Nanobody design against a Nasonia vitripennis SKP1 component

The target was the SKP1 component POZ domain-containing protein from Nasonia vitripennis.

Target sequence: MYVYALLQMSQVKLVSNDGVRFTVDSEIVKKCMKTVKNLFDGLGKFEPEEEIPIPVVNGEILKKVMDWVIHHKGEPPFYQEVRDIREWDKNFLEVDDETLSDIIEAANYLEMGDLLQLCYVHTWRDK

Starting nanobody, numbered sequentially along the chain: QVQLQESGGGLVQAGGSLRLSCAASGYSISTLDMGWYRQAPGKEREFVAAITWLVVTDYADSVKGRFTISRDNAKNTVYLQMNSLKPEDTAVYYCAAARLSDVGPRYWGQGTQVTVSS

The two are predicted to dock like this:
Amino acid sequence: MYVYALLQMSQVKLVSNDGVRFTVDSEIVKKCMKTVKNLFDGLGKFEPEEEIPIPVVNGEILKKVMDWVIHHKGEPPFYQEVRDIREWDKNFLEVDDETLSDIIEAANYLEMGDLLQLCYVHTWRDK
Amino acid sequence: QVQLQESGGGLVQAGGSLRLSCAASGYSISTLDMGWYRQAPGKEREFVAAITWLVVTDYADSVKGRFTISRDNAKNTVYLQMNSLKPEDTAVYYCAAARLSDVGPRYWGQGTQVTVSS
């Protein structure tokens, strides 16, 4: 019962600009989304049920970002060193320019250093 | 519109050094990815170095350890310090920039010639 209550407080809801909701472990997103981490550092200002709106992208794009987050969960940060893009990430970034621009905008808003690094390598060195 | 102007190119003996400058106008470089490409006669343009808006630096293998990219936000300028120059570094060097919403480098300078004699 106490463990269950602790797990319930560890989740967060992200909401796209068209109202699509994503419930995810707060520890996963705080590690890769500095914007979310900063909101949690100020949790005295939030009710437990509040949602975090992501106004820059729709649900389709936010789902892509969340798929990336889940795929990389538990990995240490890598954005401080430029490295070759792995196959999964290369396939993830093989989208049209409009979609990639939306992913970059989401990553900028959420301050996702690792995803921004991959976007940089894909567009400046490989593309 | 981001506008870029390179300077600092010239003729230098092998083993020498040059510092290229890229002055930006129309936009603050603090929110830009910026870098350098070069093109030798009869060859395709190739990546040299970049500095992201998160101040992460990246270099082509051929220049790593010899070239250093840096930025000065107060002067709205990016620099390329080129040391231990070799004849194969001879090229036109182009400054490039991308805004946060751009997919890769979008804005280019007119280029500055670097010639390294043996």
């Amino acid at each position: 019962m106490y463990v269950y209550a602790l797990l319930q407080m560890s989740q967060v809801k992200l909401v796209s600009n068209d109202g699509v909701r994503f419930t995810v472990d707060s520890e996963i997103v705080k590690k890769c989304m500095k914007t979310v981490k900063n909101l949690f550092d100020g949790l005295g200002k939030f009710e437990p049920e509040e949602e975090i709106p992501i106004p820059v992208v729709n649900g389709e794009i936010l789902k892509k970002v969340m798929d990336w987050v889940i795929h990389h969960k538990g990995e240490p940060p890598f954005y401080q060193e430029v490295r070759d893009i792995r196959e999964w990430d290369k396939n993830f970034l093989e989208v049209d320019d409009e979609t990639l621009s939306d992913i970059i905008e989401a990553a900028n808003y959420l301050e996702m250093g690792d995803l921004l690094q991959l976007c940089y390598v894909h567009t400046w060195r490989d593309k | 519109q981001v506008q870029l102007q390179e300077s600092g190119g010239g003729l230098v003996q092998a083993g020498g050094s040059l510092r290229l400058s890229c002055a930006a106008s129309g936009y603050s470089i603090s929110t830009l990815d910026m870098g350098w490409y070069r093109q030798a006669p009869g060859k395709e343009r190739e990546f040299v170095a970049a500095i992201t808006w998160l101040v992460v630096t990246d270099y082509a293998d051929s220049v790593k350890g010899r070239f250093t990219i840096s930025r000065d936000n107060a002067k709205n300028t990016v620099y390329l310090q080129m040391n231990s120059l070799k004849p194969e570094d001879t090229a036109v060097y182009y400054c490039a920039a991308a805004r946060l919403s751009d997919v890769g480098p979008r804005y280019w300078g007119q280029g500055t010639q670097v010639t390294v004699s043996s």

All structures and effects on binding described here came from computation rather than measurement.

Round 1 changed W to F at position 53 and D to F at position 58, both in CDR2, and L to I at position 100 in CDR3. Predicted affinity rose, and this variant became the template, the running best on which further substitutions were made. Binder D58 had formed a salt bridge with target R125 and a hydrogen bond with target Y120, whereas F58 lay against target Y120, V121 and W124. Binder position 53 lost its packing on target L116, position 100 lost a backbone hydrogen bond to target N108, and framework K64 gained a salt bridge with target E81. A phenyl ring plausibly suited the aromatic patch, though the round did not separate the three substitutions.

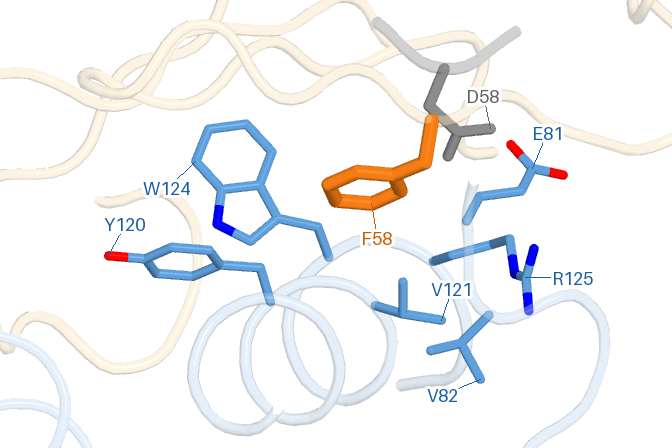
D to F at position 58 near target Y120, V121, W124 and R125, with the old side chain gray, the new one orange and target residues blue. Dashes in these pictures mark polar contacts in a single prediction; only those that persist from model to model count as bonds in the text.

Round 2 combined Y to P at position 59 in CDR2 with S to I at position 101 and D to Q at position 102 in CDR3. The variant underperformed badly in silico. In the template, the backbone of binder S101 hydrogen-bonded to target S101, while the other two residues only grazed the target. The new complex could not be modelled reliably, so the cause stayed unclear, although proline may have distorted the strand next to binder F58.

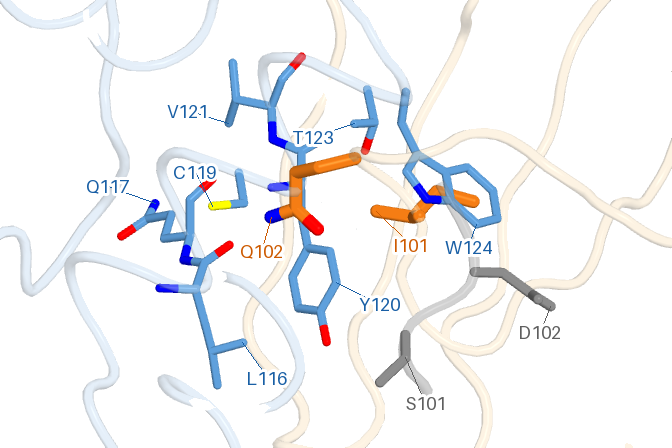
D to Q at position 102 and S to I at position 101, overlaid on the earlier pose near target L116, Y120 and W124.

In round 3, V to P at position 103 in CDR3 left predicted affinity about level, and the template was kept. Proline preserved valine's contacts with target D97, L100 and S101 but not T123, suggesting that another compact, nonpolar residue could serve here.

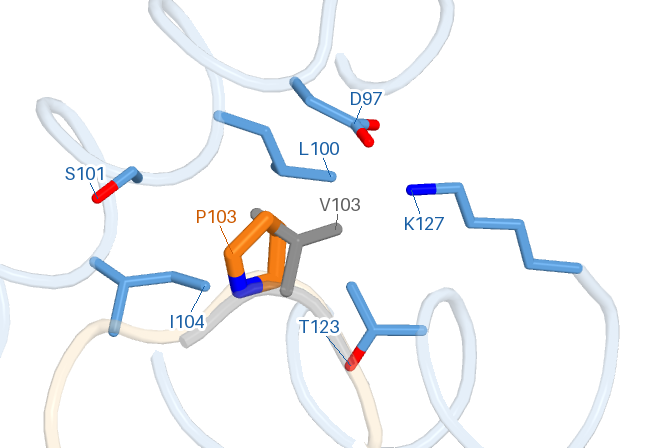
V to P at position 103, with target D97, L100, S101 and T123.

Round 4 paired V to H at position 56 in CDR2 with V to I at position 103. Predicted affinity fell. Binder I103 reached the same target residues as valine, and H56 exchanged a faint contact with target Q117 for equally faint ones with G113 and L116. These small differences did not explain the decline.

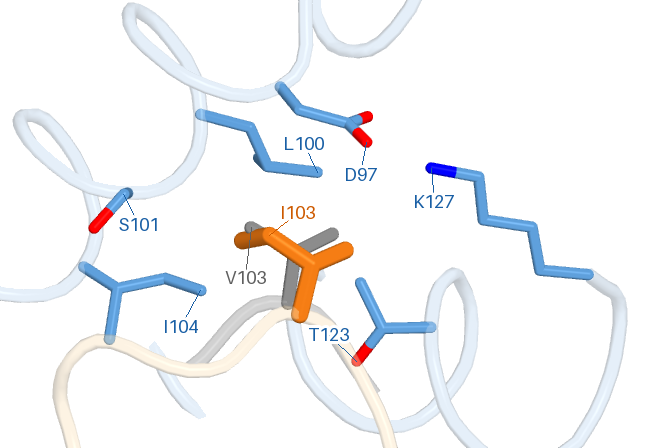
V to I at position 103, with target D97, L100, S101 and T123.

Round 5, with V to S at position 56 and F to N at position 58, underperformed the template in silico. Binder S56 made no lasting contact, and N58 rested against target E81 instead of Y120, V121 and W124. A small polar amide was probably a poor replacement for the ring on that hydrophobic surface, though serine may have contributed.

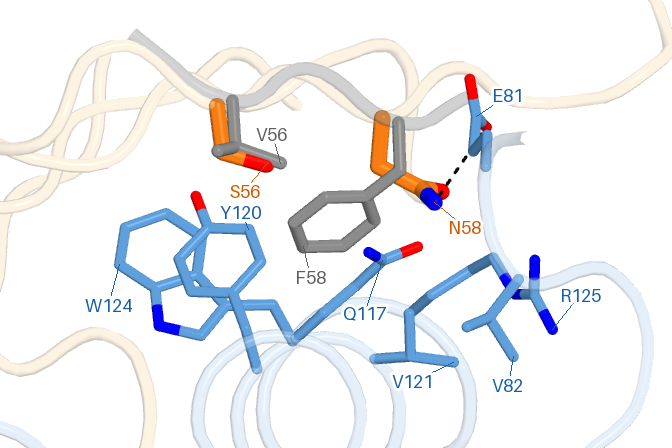
F to N at position 58 and V to S at position 56, with target E81, Q117, Y120 and W124.

Round 6 changed A to R at position 50 in CDR2, and predicted affinity fell steeply. The alanine's methyl group had sat directly against target W124. No dependable pose emerged with arginine, perhaps because a long, charged side chain could not fit that space.

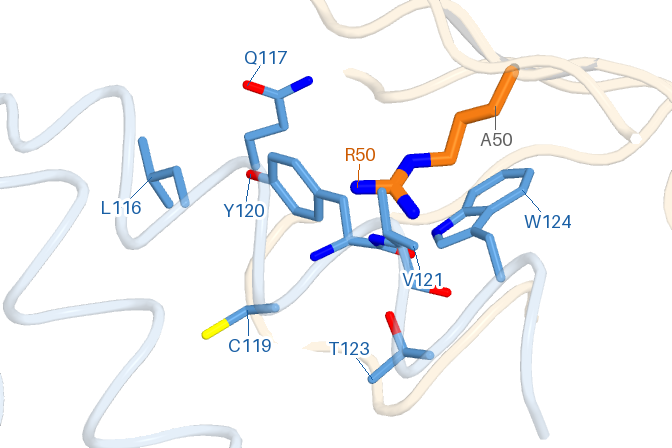
A to R at position 50, overlaid on the earlier pose near target Y120 and W124.

Round 7 tried F to D at position 58 with G to A at position 104 in CDR3. The pair underperformed in silico. Aspartate recovered its hydrogen bond to target Y120 and its salt bridge with target R125, but the ring's contacts with V121 and W124 disappeared, as did the salt bridge between binder K64 and target E81. Binder A104 only brushed target T123. The restored polar bonds apparently did not make up for what was lost.

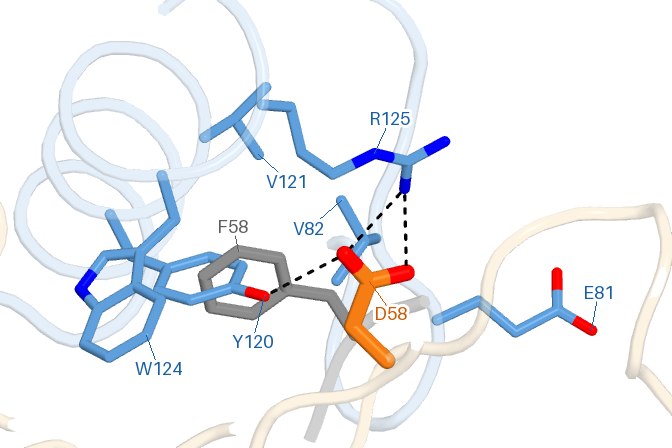
F to D at position 58, with target V82, Y120, W124 and R125.

Round 8 made three CDR3 substitutions: A to V at position 96, A to Y at position 97 and G to R at position 104. Predicted affinity dropped. Binder V96 pressed against target W124 and R104 formed a salt bridge with target D97, while Y97 found no steady partner. The nanobody also shifted, losing the contact of F58 with target V121 and the hydrogen bond to target S101. The added bulk may have bought new contacts at the expense of the overall fit.

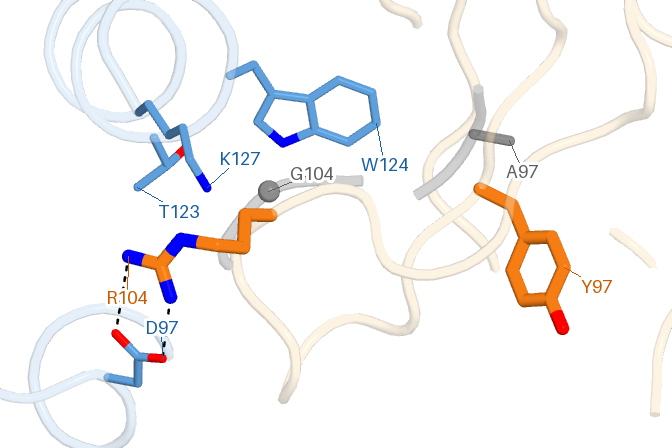
G to R at position 104 and A to Y at position 97, with target D97, T123, W124 and K127.

Round 9 introduced T to P at position 57 in CDR2 and S to L at position 101 in CDR3. This variant outperformed the template in silico and replaced it. Binder L101 kept the backbone hydrogen bond to target S101 and added packing against target E105. Binder P57, like threonine, only skimmed target E81, but nearby L54 gained contact with target L116. Either leucine's longer reach or a stiffer CDR2 could have helped.

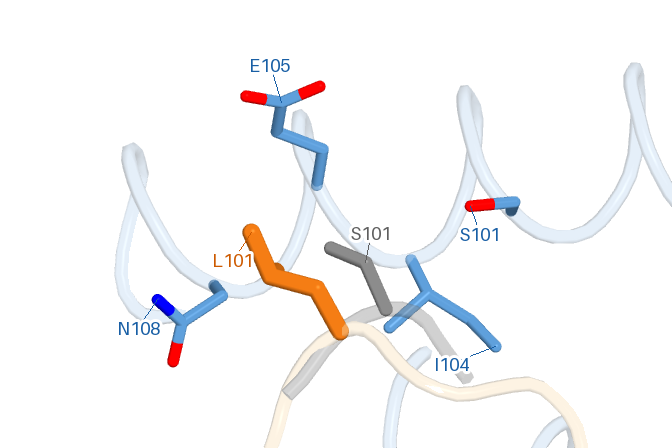
S to L at position 101, with target S101, I104, E105 and N108.

With G in place of the existing residue, F to G at position 58, round 10 produced a large fall in predicted affinity. Phenylalanine had touched target E81, Y120, V121 and W124, and glycine held none of them. This lone substitution pointed to the ring as a major anchor, although glycine may also have loosened the backbone.

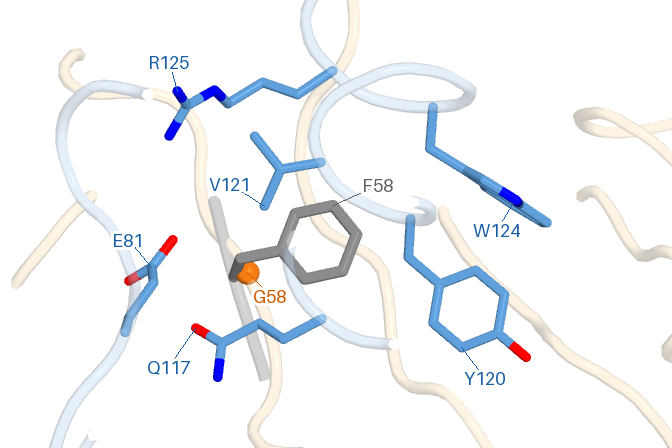
F to G at position 58, with target E81, Y120, V121 and W124.

Round 11 changed V to Y at position 55 in CDR2. Predicted affinity rose, making this the new template. Valine had lain against target L116, Q117 and Y120, yet tyrosine made no persistent contact, so its own interactions did not explain the gain. The benefit may have been indirect: binder F53 replaced L54 against target L116, the backbone of binder Y59 hydrogen-bonded to target R125, and binder L101 reached target I104.

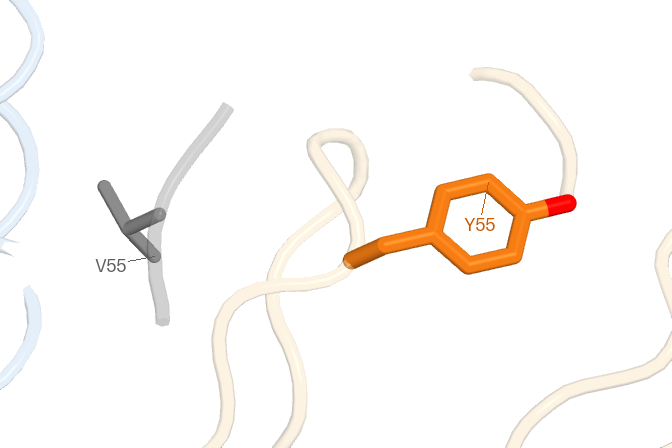
V to Y at position 55, with the old binder overlaid on the new pose and no target residue near enough to draw.

In round 12, D to G at position 33 in CDR1 underperformed in silico. Aspartate had packed against target Y120 and W124, whereas glycine scarcely reached W124. Binder Y59 also lost its hydrogen bond to target R125. New contacts from binder L54 to target G113 and L116 seemingly could not offset the missing side chain beside the two rings.

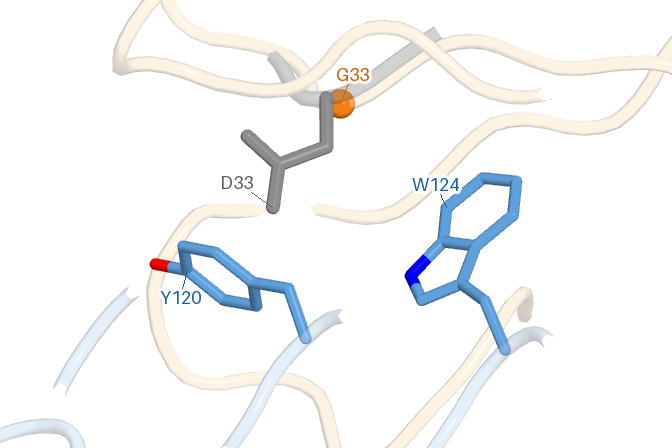
D to G at position 33, with target Y120 and W124.

Round 13 joined V to P at position 103 with G to A at position 104, and predicted affinity fell sharply. Binder P103 gained a backbone hydrogen bond to target K127 but let go of target S101 and T123, and binder F53 lost its packing on target L116. Since proline alone had been neutral on an earlier template, the alanine or the combination was suspect. The loop may have needed glycine's backbone freedom.

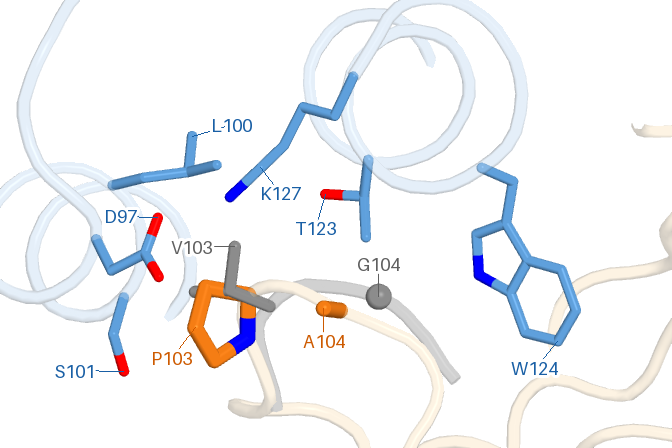
V to P at position 103 and G to A at position 104, with target D97, S101, T123 and K127.

Round 14 made V to F at position 56, V to Y at position 103 and G to V at position 104. The variant underperformed in silico by a wide margin. Binder F56 added target Y79 to its contacts and V104 met target K127, but Y103 no longer packed on target L100, S101 or T123, despite a backbone hydrogen bond to the last. Binder L101 lost its hold on target S101 and I104. Larger side chains probably unseated CDR3 from this helix.

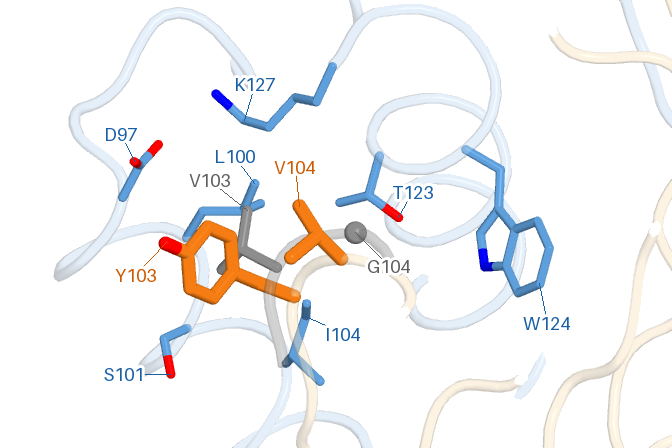
V to Y at position 103 and G to V at position 104, with target D97, L100, T123 and K127.

Round 15 tested F to D at position 58 alone. Predicted affinity fell far below the template's. With the ring that had covered target Y120, V121 and W124 replaced by a short, charged group, the nanobody could not be placed with confidence. The result was consistent with a need for hydrophobic packing here.

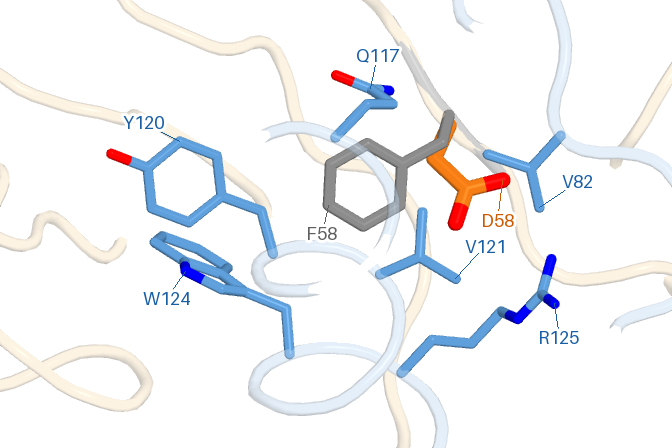
F to D at position 58, overlaid on the earlier pose near target Y120, V121, W124 and R125.

Round 16 combined D to M at position 33, F to W at position 58 and, in CDR3, A to R at position 98. It underperformed heavily in silico. All three original residues had touched target W124, and all three replacements were larger. Crowding was a reasonable guess, but there was no trustworthy pose to check it against.

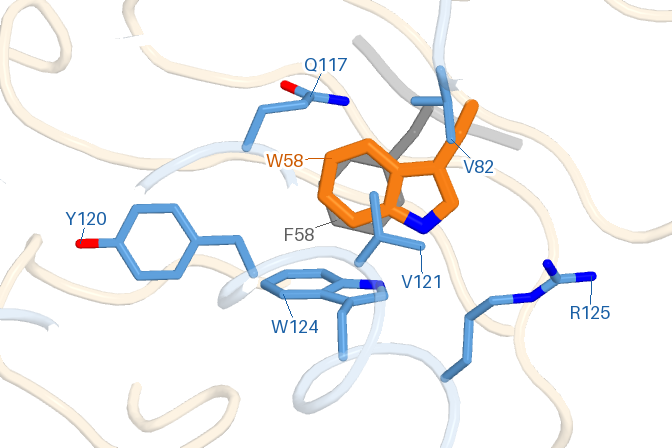
F to W at position 58, with target Y120, V121 and W124.

Round 17 changed L to F at position 54 in CDR2, along with A to N at position 98 and I to L at position 100 in CDR3. Predicted affinity declined. Binder F54 gained packing on target L116 and Y120, and N98 stayed against target W124. Binder L100 contacted target N108 but lacked isoleucine's backbone hydrogen bond to target Y120, and L101 lost target I104. Those losses, or a polar amide beside the tryptophan, may have outweighed the new packing.

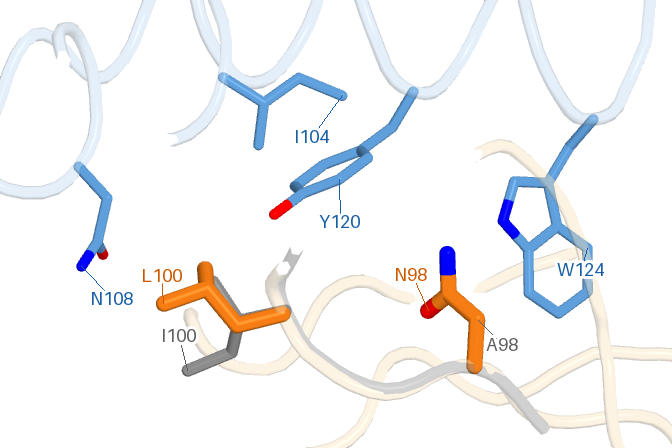
I to L at position 100 and A to N at position 98, with target I104, N108, Y120 and W124.

Round 18 restored three starting residues in CDR2: Y to V at position 55, P to T at position 57 and F to D at position 58. The variant greatly underperformed in silico. The nanobody moved, with V55 and T57 forming backbone hydrogen bonds to the target stretch around R83, and D58 forming salt bridges with target K90 and R125. Meanwhile, binder positions 33, 52 and 58 all lost their packing on target Y120. The new polar bonds appeared to be a poor trade for enclosing that ring.

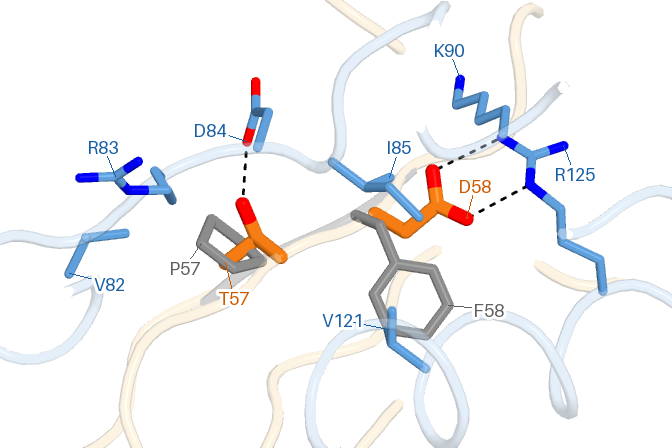
F to D at position 58 and P to T at position 57, with the old binder overlaid on the new pose near target R83, I85, K90 and R125.

The best design overall was the template from round 11, which far outperformed the starting nanobody in silico and had a confidently modelled interface. It carried F53, F58 and I100 from round 1, P57 and L101 from round 9, and Y55 from round 11.

Final sequence: QVQLQESGGGLVQAGGSLRLSCAASGYSISTLDMGWYRQAPGKEREFVAAITFLYVPFYADSVKGRFTISRDNAKNTVYLQMNSLKPEDTAVYYCAAARILDVGPRYWGQGTQVTVSS

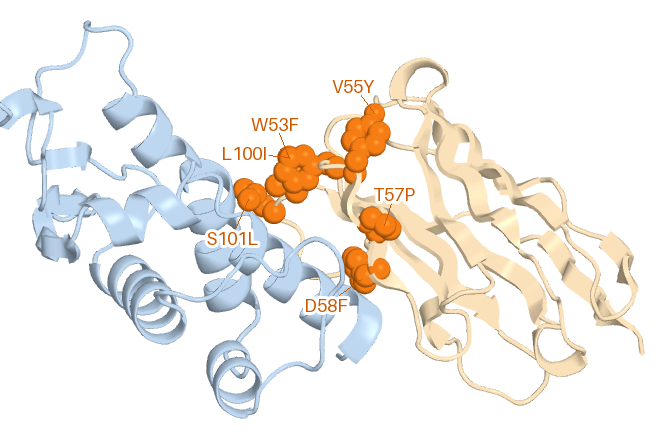
The final complex, with the target pale blue, the binder pale orange and side chains that differ from the start as orange spheres.

Taken together, the predictions favored a binder that enclosed target Y120 and W124. Phenylalanine at binder position 58 had the clearest support, and D33 did better than glycine beside the same rings. Binder Y37, F47, P105 and the small alanines at 50, 96 and 98 surrounded target W124, while T52 and F53 met target Y120. In CDR3, the preferred design used the backbones of I100 and L101 for hydrogen bonds, leucine's side chain to cover target I104 and E105, a compact nonpolar residue at 103 and glycine at 104. Tyrosine was favored over valine at 55, apparently for indirect reasons. The predictions argued against small or polar residues at 58, arginine at 50, and combinations that added bulk around target W124 or replaced binder G104, even when these brought new salt bridges or hydrogen bonds.